A nanobody against a bacterial DNA-binding transcriptional regulator

The target, a bacterial DNA-binding transcriptional regulator: MTVTIRNSRELGEAIRAERLKRKLRQADLASMASVRQALISNLENGANSARADTFLKVLAALDMDLALVPRRKAEFNPTEY

The starting nanobody: QVQLVESGGGLVQPGGSLRLSCAASGRVLNVRFMNWVRQPPGKGLEWVSGIFISSGIKVYADSVEGRFTIIRDNDKKMVYLQMTSLKTEDTAVYYCAKDNDNDDYPPEDLWSEGQGTQVTVSS

Predicted complex (target, then binder):
């Protein structure tokens, strides 16, 4: 499912969501991405501004990519469905 | 600090639908991630779905994706689980739980204060 991400906090939340879906602990993801677990914790909690290559490395470990899309105007009421 | 009360369970036939409710009170502004977990008879806790309260980002276990929908209502301090196409393997006590910042999976470390709500799917 495609998720709209507007800031690093939301990107961290998306990483946590995908990790949980894949039944991984933070330590497992850190090992897969060749980073420290504290980095995963910080990314997921939005605690700092990480470099873009750091985010991409973690996403690659999850078999995920980033895509550029035009900003969408709010056409739907999320509560309707 | 946060009180969570589940409701909406019941007995349904396979293919049926139910909507579970989770009422939160107390320091709900500190809650970033709300979850539904379930405990099938004689088994441990199984994570079902979660939602980030601020962003609305949702995540589902593979076993329920496409059948269950997690819904938030921040104004009413409610989180719901809309269940459709229910199967006998969905029989469990369902709990809502907040994220306890633990990184474990399955989420035995997800903290739940409620007594849960029983869902029974039986022919």
């Amino acid at each position: 499912m495609t998720v709209t991400i507007r800031n690093s906090r939301e990107l961290g939340e998306a990483i946590r969501a995908e990790r949980l879906k894949r039944k991984l602990r933070q330590a497992d993801l850190a090992s897969m991405a060749s980073v420290r677990q504290a980095l995963i914790s910080n990314l997921e909690n939005g605690a700092n501004s990480a470099r873009a290559d750091t985010f991409l490395k973690v996403l690659a470990a999850l078999d995920m990519d980033l895509a550029l899309v035009p900003r969408r105007k709010a056409e739907f009421n999320p509560t309707e469905y | 600090q946060v009180q969570l009360v589940e409701s909406g369970g019941g007995l349904v036939q396979p293919g049926g639908s139910l909507r579970l409710s989770c009422a939160a009170s107390g320091r709900v502004l500190n809650v970033r991630f709300m979850n539904w977990v379930r405990q099938p008879p004689g088994k441990g806790l199984e994570w079902v779905s979660g939602i980030f309260i601020s962003s609305g980002i949702k995540v589902y276990a593979d076993s329920v994706e496409g059948r269950f929908t997690i819904i938030r209502d921040n104004d009413k301090k409610m989180v719901y689980l809309q269940m459709t196409s229910l199967k006998t393997e969905d029989t469990a006590v369902y709990y809502c739980a907040k994220d306890n910042d633990n990184d474990d999976y399955p989420p035995e470390d997800l903290w739940s204060e409620g007594q849960g709500t029983q869902v029974t799917v039986s022919s």

The site was largely helical. Binder F33 and W47 lay against target L20, while F52, I57 and V59 covered a patch including target E13, R16 and A17. Salt bridges joined binder R32 to target E13, D99 to R16, and both D62 and E65 to K21.

Every structure and outcome described here was computed rather than measured. Numbering is sequential along each chain, not by an antibody scheme. Mutated residues belong to the binder and their contact partners to the target. Each variant was made from the working design, the best obtained until then.

The first variant combined V31->I, D103->P and Y105->F. V31 had no stable partner, D103 touched Q26 and hydrogen-bonded to Q37, and Y105 touched K23. Predicted affinity roughly equaled that of the starting design, which was retained. P103 kept Q26 and made a backbone hydrogen bond to R19, while F105 moved to L20, so gains may have offset losses.

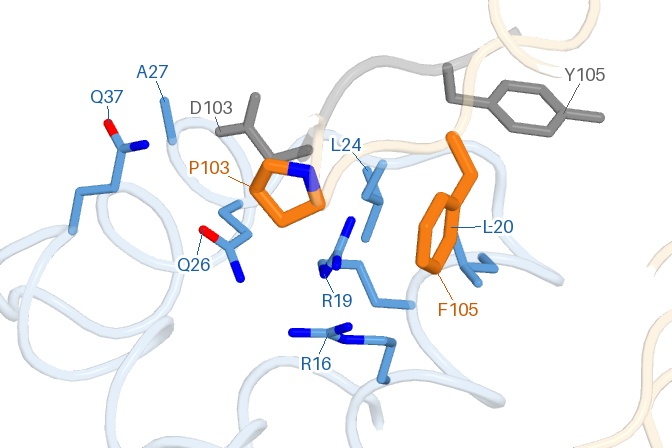
D103->P and Y105->F near target R19, L20, Q26 and Q37, with old side chains gray, new ones orange and target residues blue. Each close-up shows one of several predicted models, with close polar atoms joined by dashes; the text goes by what most predictions agree on, which may be fewer bonds.

P106->S, E108->D and L110->I altered residues without lasting target contacts. Together they were predicted to favor binding, and were carried forward. S106 only grazed the target, but binder F52 gained contact with A17, and I57 with E13 and A14, while D103 left Q26. The benefit may have come indirectly, through better seating.

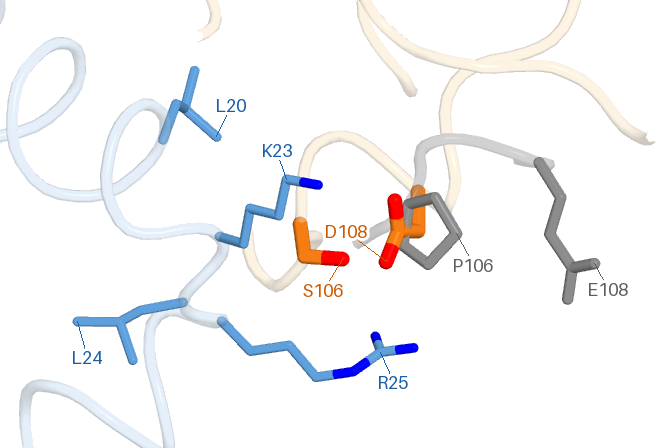
P106->S and E108->D near target L20 and K23 to R25, with the old binder overlaid on the new pose.

Next came N30->S, F33->L and D104->N. N30 lacked a steady partner, F33 rested on L20, and D104 hydrogen-bonded to R25, Q26 and A27. The modelled complex appeared more stable, and this became the working design. N104 kept the bonds to the Q26 and A27 backbone, lost that to R25 and reached Q37, while L33 merely brushed L20. No single mutation could be credited.

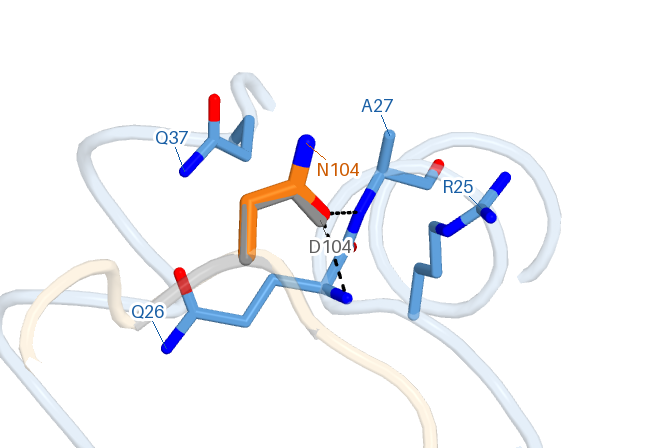
D104->N beside target R25, Q26, A27 and Q37.

L33->M, D103->P and N104->D followed. L33 skimmed L20 and N104 held Q26 and A27, while D103 by now formed a salt bridge with R16 and hydrogen bonds to S41 and N45. Predicted recognition was far poorer than in the working design. M33 settled against L20 and D104 kept the backbone bonds, but P103 bonded only to Q26. Proline probably cost more than before because the aspartate now had more to lose.

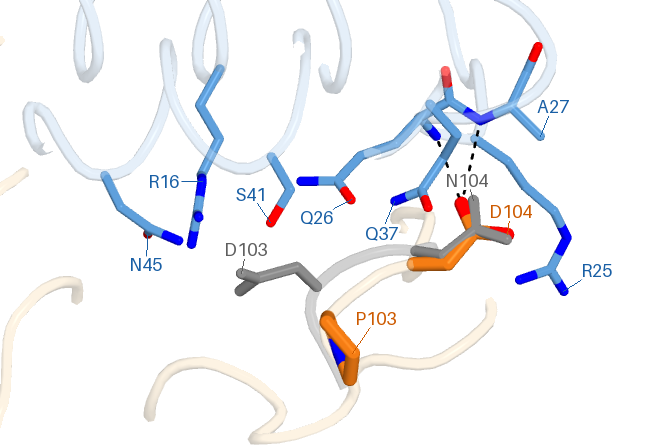
N104->D and D103->P with target R16, Q26, S41 and N45.

R32->N, I57->L and D103->Y replaced the arginine bound to E13, E44 and N45, the isoleucine covering V3, E10, E13 and A14, and the aspartate paired with R16. Computed affinity trailed far behind that of the working design. N32 had no stable partner, L57 retained only E13, and Y103 met Q26 and N45. Losing both salt bridges was a likely cause.

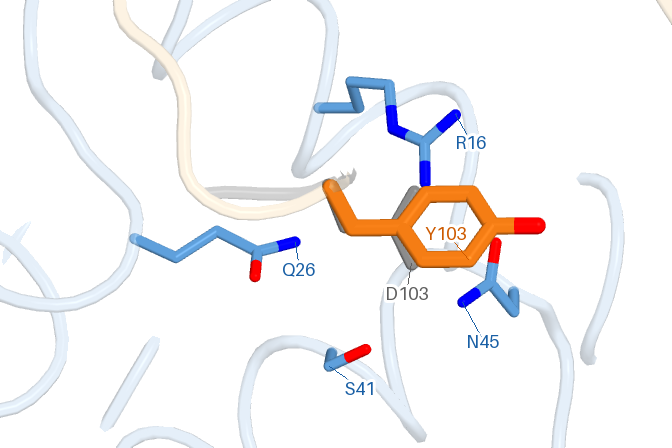
D103->Y among target R16, Q26, S41 and N45.

V28->I, at a position without steady contact, was combined with D103->P and N104->D, where the old residues engaged R16 and Q26 respectively. The set was predicted to disfavor binding. I28 remained unengaged and D104 preserved the asparagine's contacts, but P103 exchanged R16, S41 and N45 for R19 and Q26. This again suggested that the carboxylate at 103 mattered.

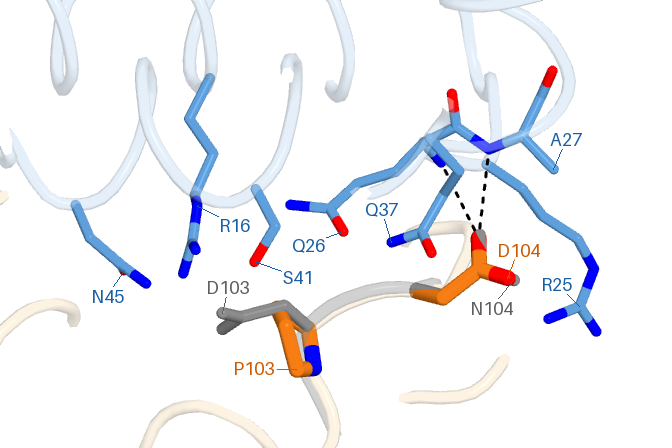
N104->D and D103->P with target R16, R25, Q26 and N45.

With I57->R, K58->Y and S106->Q, the old isoleucine covered the patch around A14, K58 had no regular partner, and S106 lightly touched the K23 loop. The modelled complex appeared much less stable. The binder shifted, R57 kept only A14, Q106 grazed Q26, and binder R32 lost its bridge to E13. A long, charged side chain may have fitted poorly where compact isoleucine had lain.

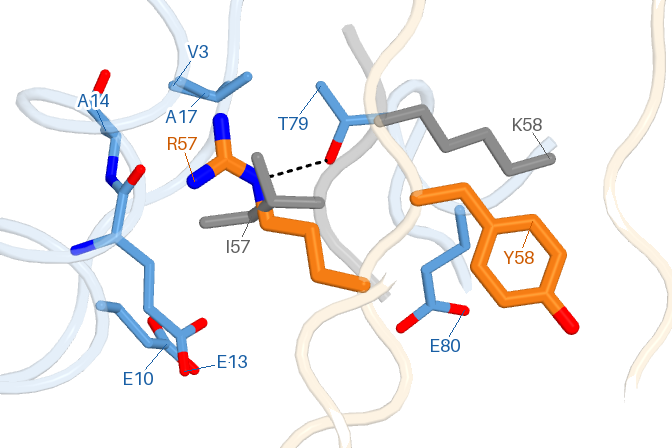
I57->R and K58->Y near target V3, E10, E13 and A14.

K58->G, D103->T and P107->L changed the unengaged lysine, the aspartate bridging to R16, and a proline resting on L20 and K23. Predicted recognition was far poorer. No reliable binding arrangement emerged, so new contacts could not be assigned, although neutral threonine could not have preserved the salt bridge.

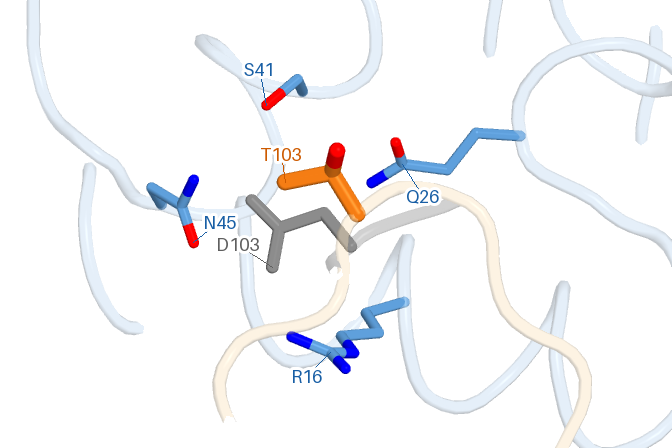
D103->T with target R16, Q26, S41 and N45.

R32->Q, F52->E and Y105->V replaced the arginine paired with E13, the ring lying across E13, R16 and A17, and a tyrosine now touching R19 and L20. Expected affinity fell far below that of the working design, and the binder could not be placed with confidence. Removing a positive charge and adding a negative one near acidic E13 plausibly contributed.

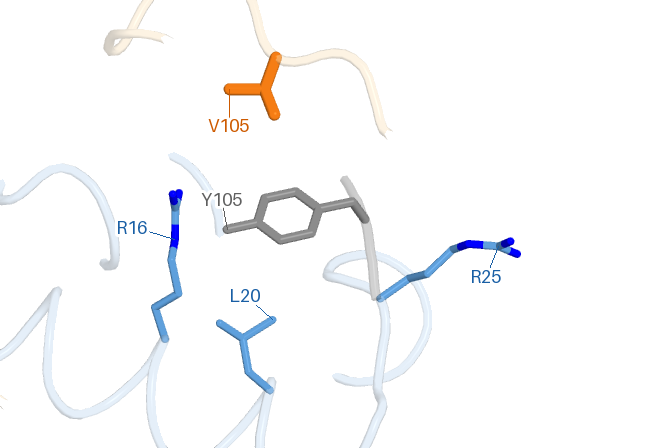
Y105->V near target R16, L20 and R25, with the variant overlaid on the earlier pose.

S55->R, D103->K and Y105->K altered a serine hydrogen-bonded to E13, the aspartate at R16 and the tyrosine on L20. They were predicted to disfavor binding strongly, leaving the geometry uncertain. Lysine at 103 would have faced the like charge of target R16, though its effect was not isolated.

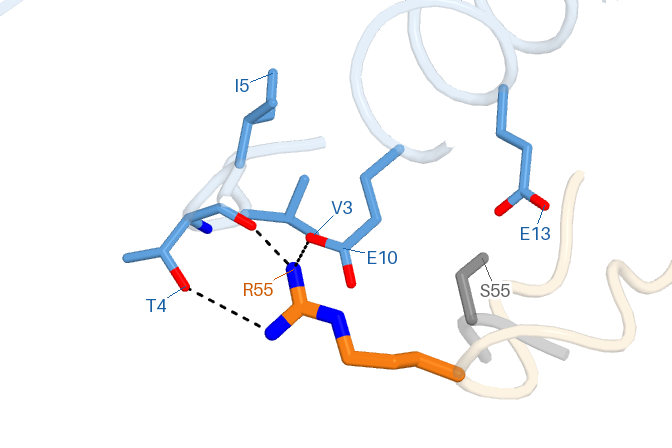
S55->R near target V3, E10 and E13.

Of the residues changed by S54->R, N100->P and W111->E, only S54 touched the target, faintly, at R9. The modelled complex appeared more stable, and the variant became the working design. R54 lay against R9 despite their like charges, P100 and E111 made no lasting contact, and binder D99 lost its bridge to R16. Arginines can stack, which may have helped, but the contacts did not clearly explain the gain.

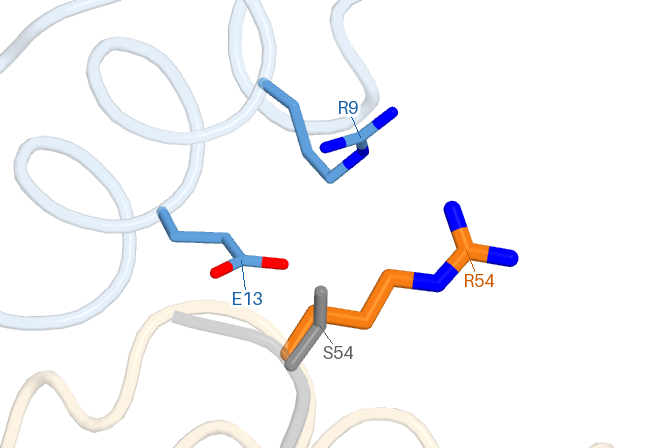
S54->R beside target R9 and E13.

R54->K, N104->D and S106->R changed the arginine on R9, the asparagine at Q26 and A27, and the serine skimming the K23 loop. Predicted recognition about equaled that of the working design, which was kept. K54 stayed on R9, D104 bridged to R25, and R106 bridged to D28. However, R106 approached positive R25, and binder D109 lost its own bridge to that residue, so the charge effects may have cancelled.

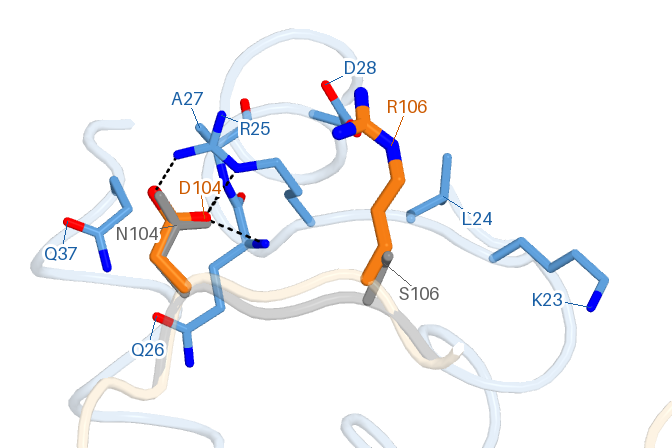
N104->D and S106->R with target R25, Q26, A27 and D28.

F52->W, V59->L and D109->N enlarged the ring over R16 and the valine on A17 and K21, and neutralized the aspartate paired with R25. Computed affinity lagged far behind that of the working design, and no dependable placement was found. Crowding around target A17 and the lost charge were both possible causes.

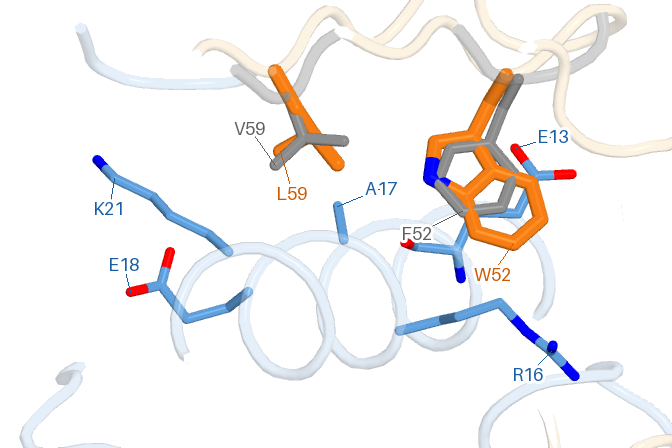
F52->W and V59->L against target E13, R16, A17 and K21.

S55->R, D103->Y and D109->Y replaced the serine bonded to E13 and the aspartates paired with R16 and R25. The combination was predicted to weigh heavily against binding. Its contacts remained unresolved, but bulky, neutral tyrosines were presumably poor substitutes for carboxylates facing arginines.

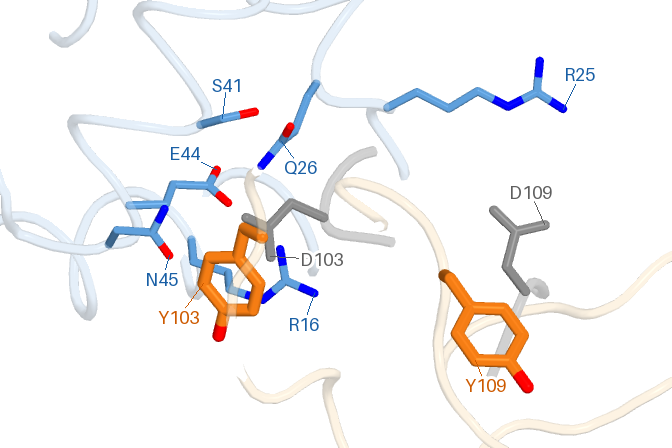
D103->Y and D109->Y with target R16, R25, S41 and N45.

F52->L, D103->L and D109->R changed those same aspartates and the ring spanning E13, R16 and A17. The modelled complex appeared far less stable, with no trustworthy orientation. Leucine at 103 offered no polar side chain, and arginine at 109 may have repelled target R25.

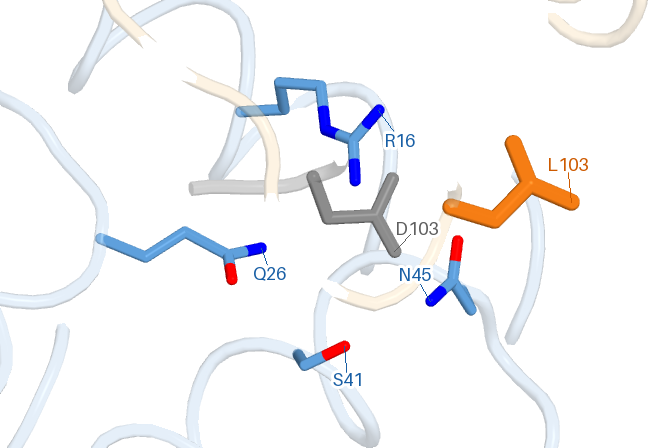
D103->L near target R16, S41 and N45, with the variant overlaid on the earlier pose.

F52->N, R54->E and D109->W altered that ring, the arginine on R9 and the aspartate at R25. Predicted recognition was much poorer, and the binder's position was uncertain. Any attraction between E54 and target R9 was probably outweighed by losing the ring and the salt bridge.

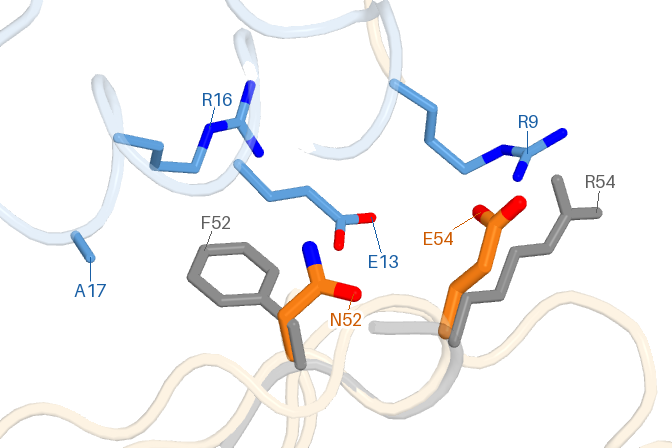
F52->N and R54->E near target R9, E13, R16 and A17, with the variant overlaid on the earlier pose.

R54->G, N104->M and S106->E replaced the arginine against R9, the asparagine holding Q26 and A27, and the lightly engaged serine. Expected affinity fell far short of that of the working design. G54 lost contact, M104 made backbone bonds to R19 and Q26, and E106 bridged to R19. The binder also shifted, and its R32 lost E13, E44 and N45, which probably cost more than the new bridge supplied.

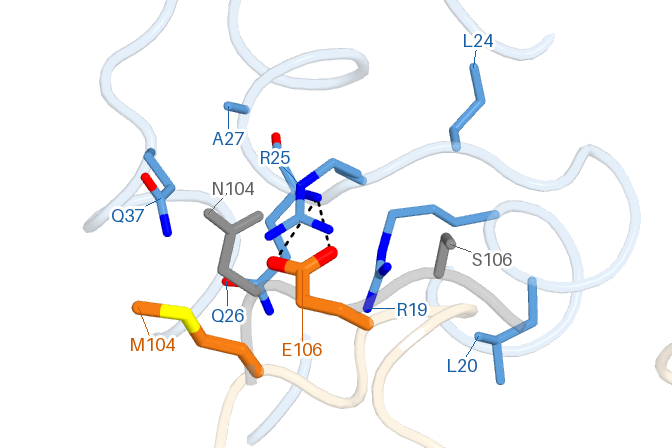
N104->M and S106->E with target R19, R25, Q26 and A27.

The best design carried N30->S, F33->L, S54->R, N100->P, D104->N, P106->S, E108->D, L110->I and W111->E, and was predicted to bind far better than the start, through a confidently modelled interface. Its sequence was: QVQLVESGGGLVQPGGSLRLSCAASGRVLSVRLMNWVRQPPGKGLEWVSGIFIRSGIKVYADSVEGRFTIIRDNDKKMVYLQMTSLKTEDTAVYYCAKDPDNDNYSPDDIESEGQGTQVTVSS

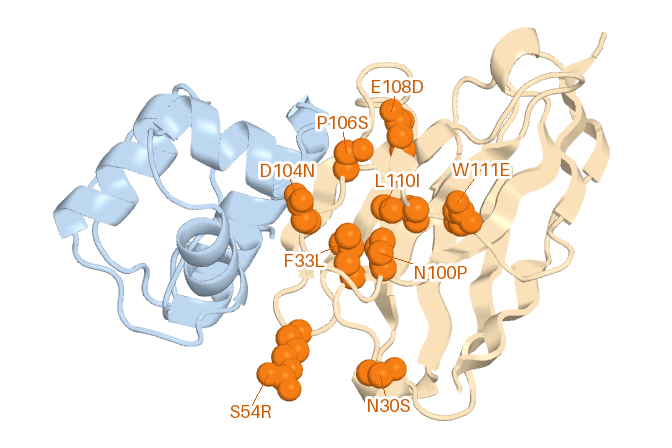
The final complex, with the target pale blue, the binder pale orange and side chains differing from the start as orange spheres.

The predictions favored a binder with closely fitted nonpolar side chains surrounded by matched charges. Binder F52, I57 and V59 covered the target helix from E13 to K21, while Y105 and P107 lay on target L20. Around them, the models favored arginine at 32 and a small hydrogen-bonding residue at 55 for target E13, aspartate at 103 for R16, S41 and N45, and acids at 109 for R25 and at 62 and 65 for K21. Either asparagine or aspartate at 104 could bond to the target backbone at Q26 and A27, and either arginine or lysine at 54 could lie along R9.

Because mutations came in groups, these individual preferences remain inferences. On that footing, the predictions argued against replacing binder F52 or I57, removing the charges at 32, 103 or 109 once they were paired, and gaining a peripheral salt bridge at the price of displacing R32.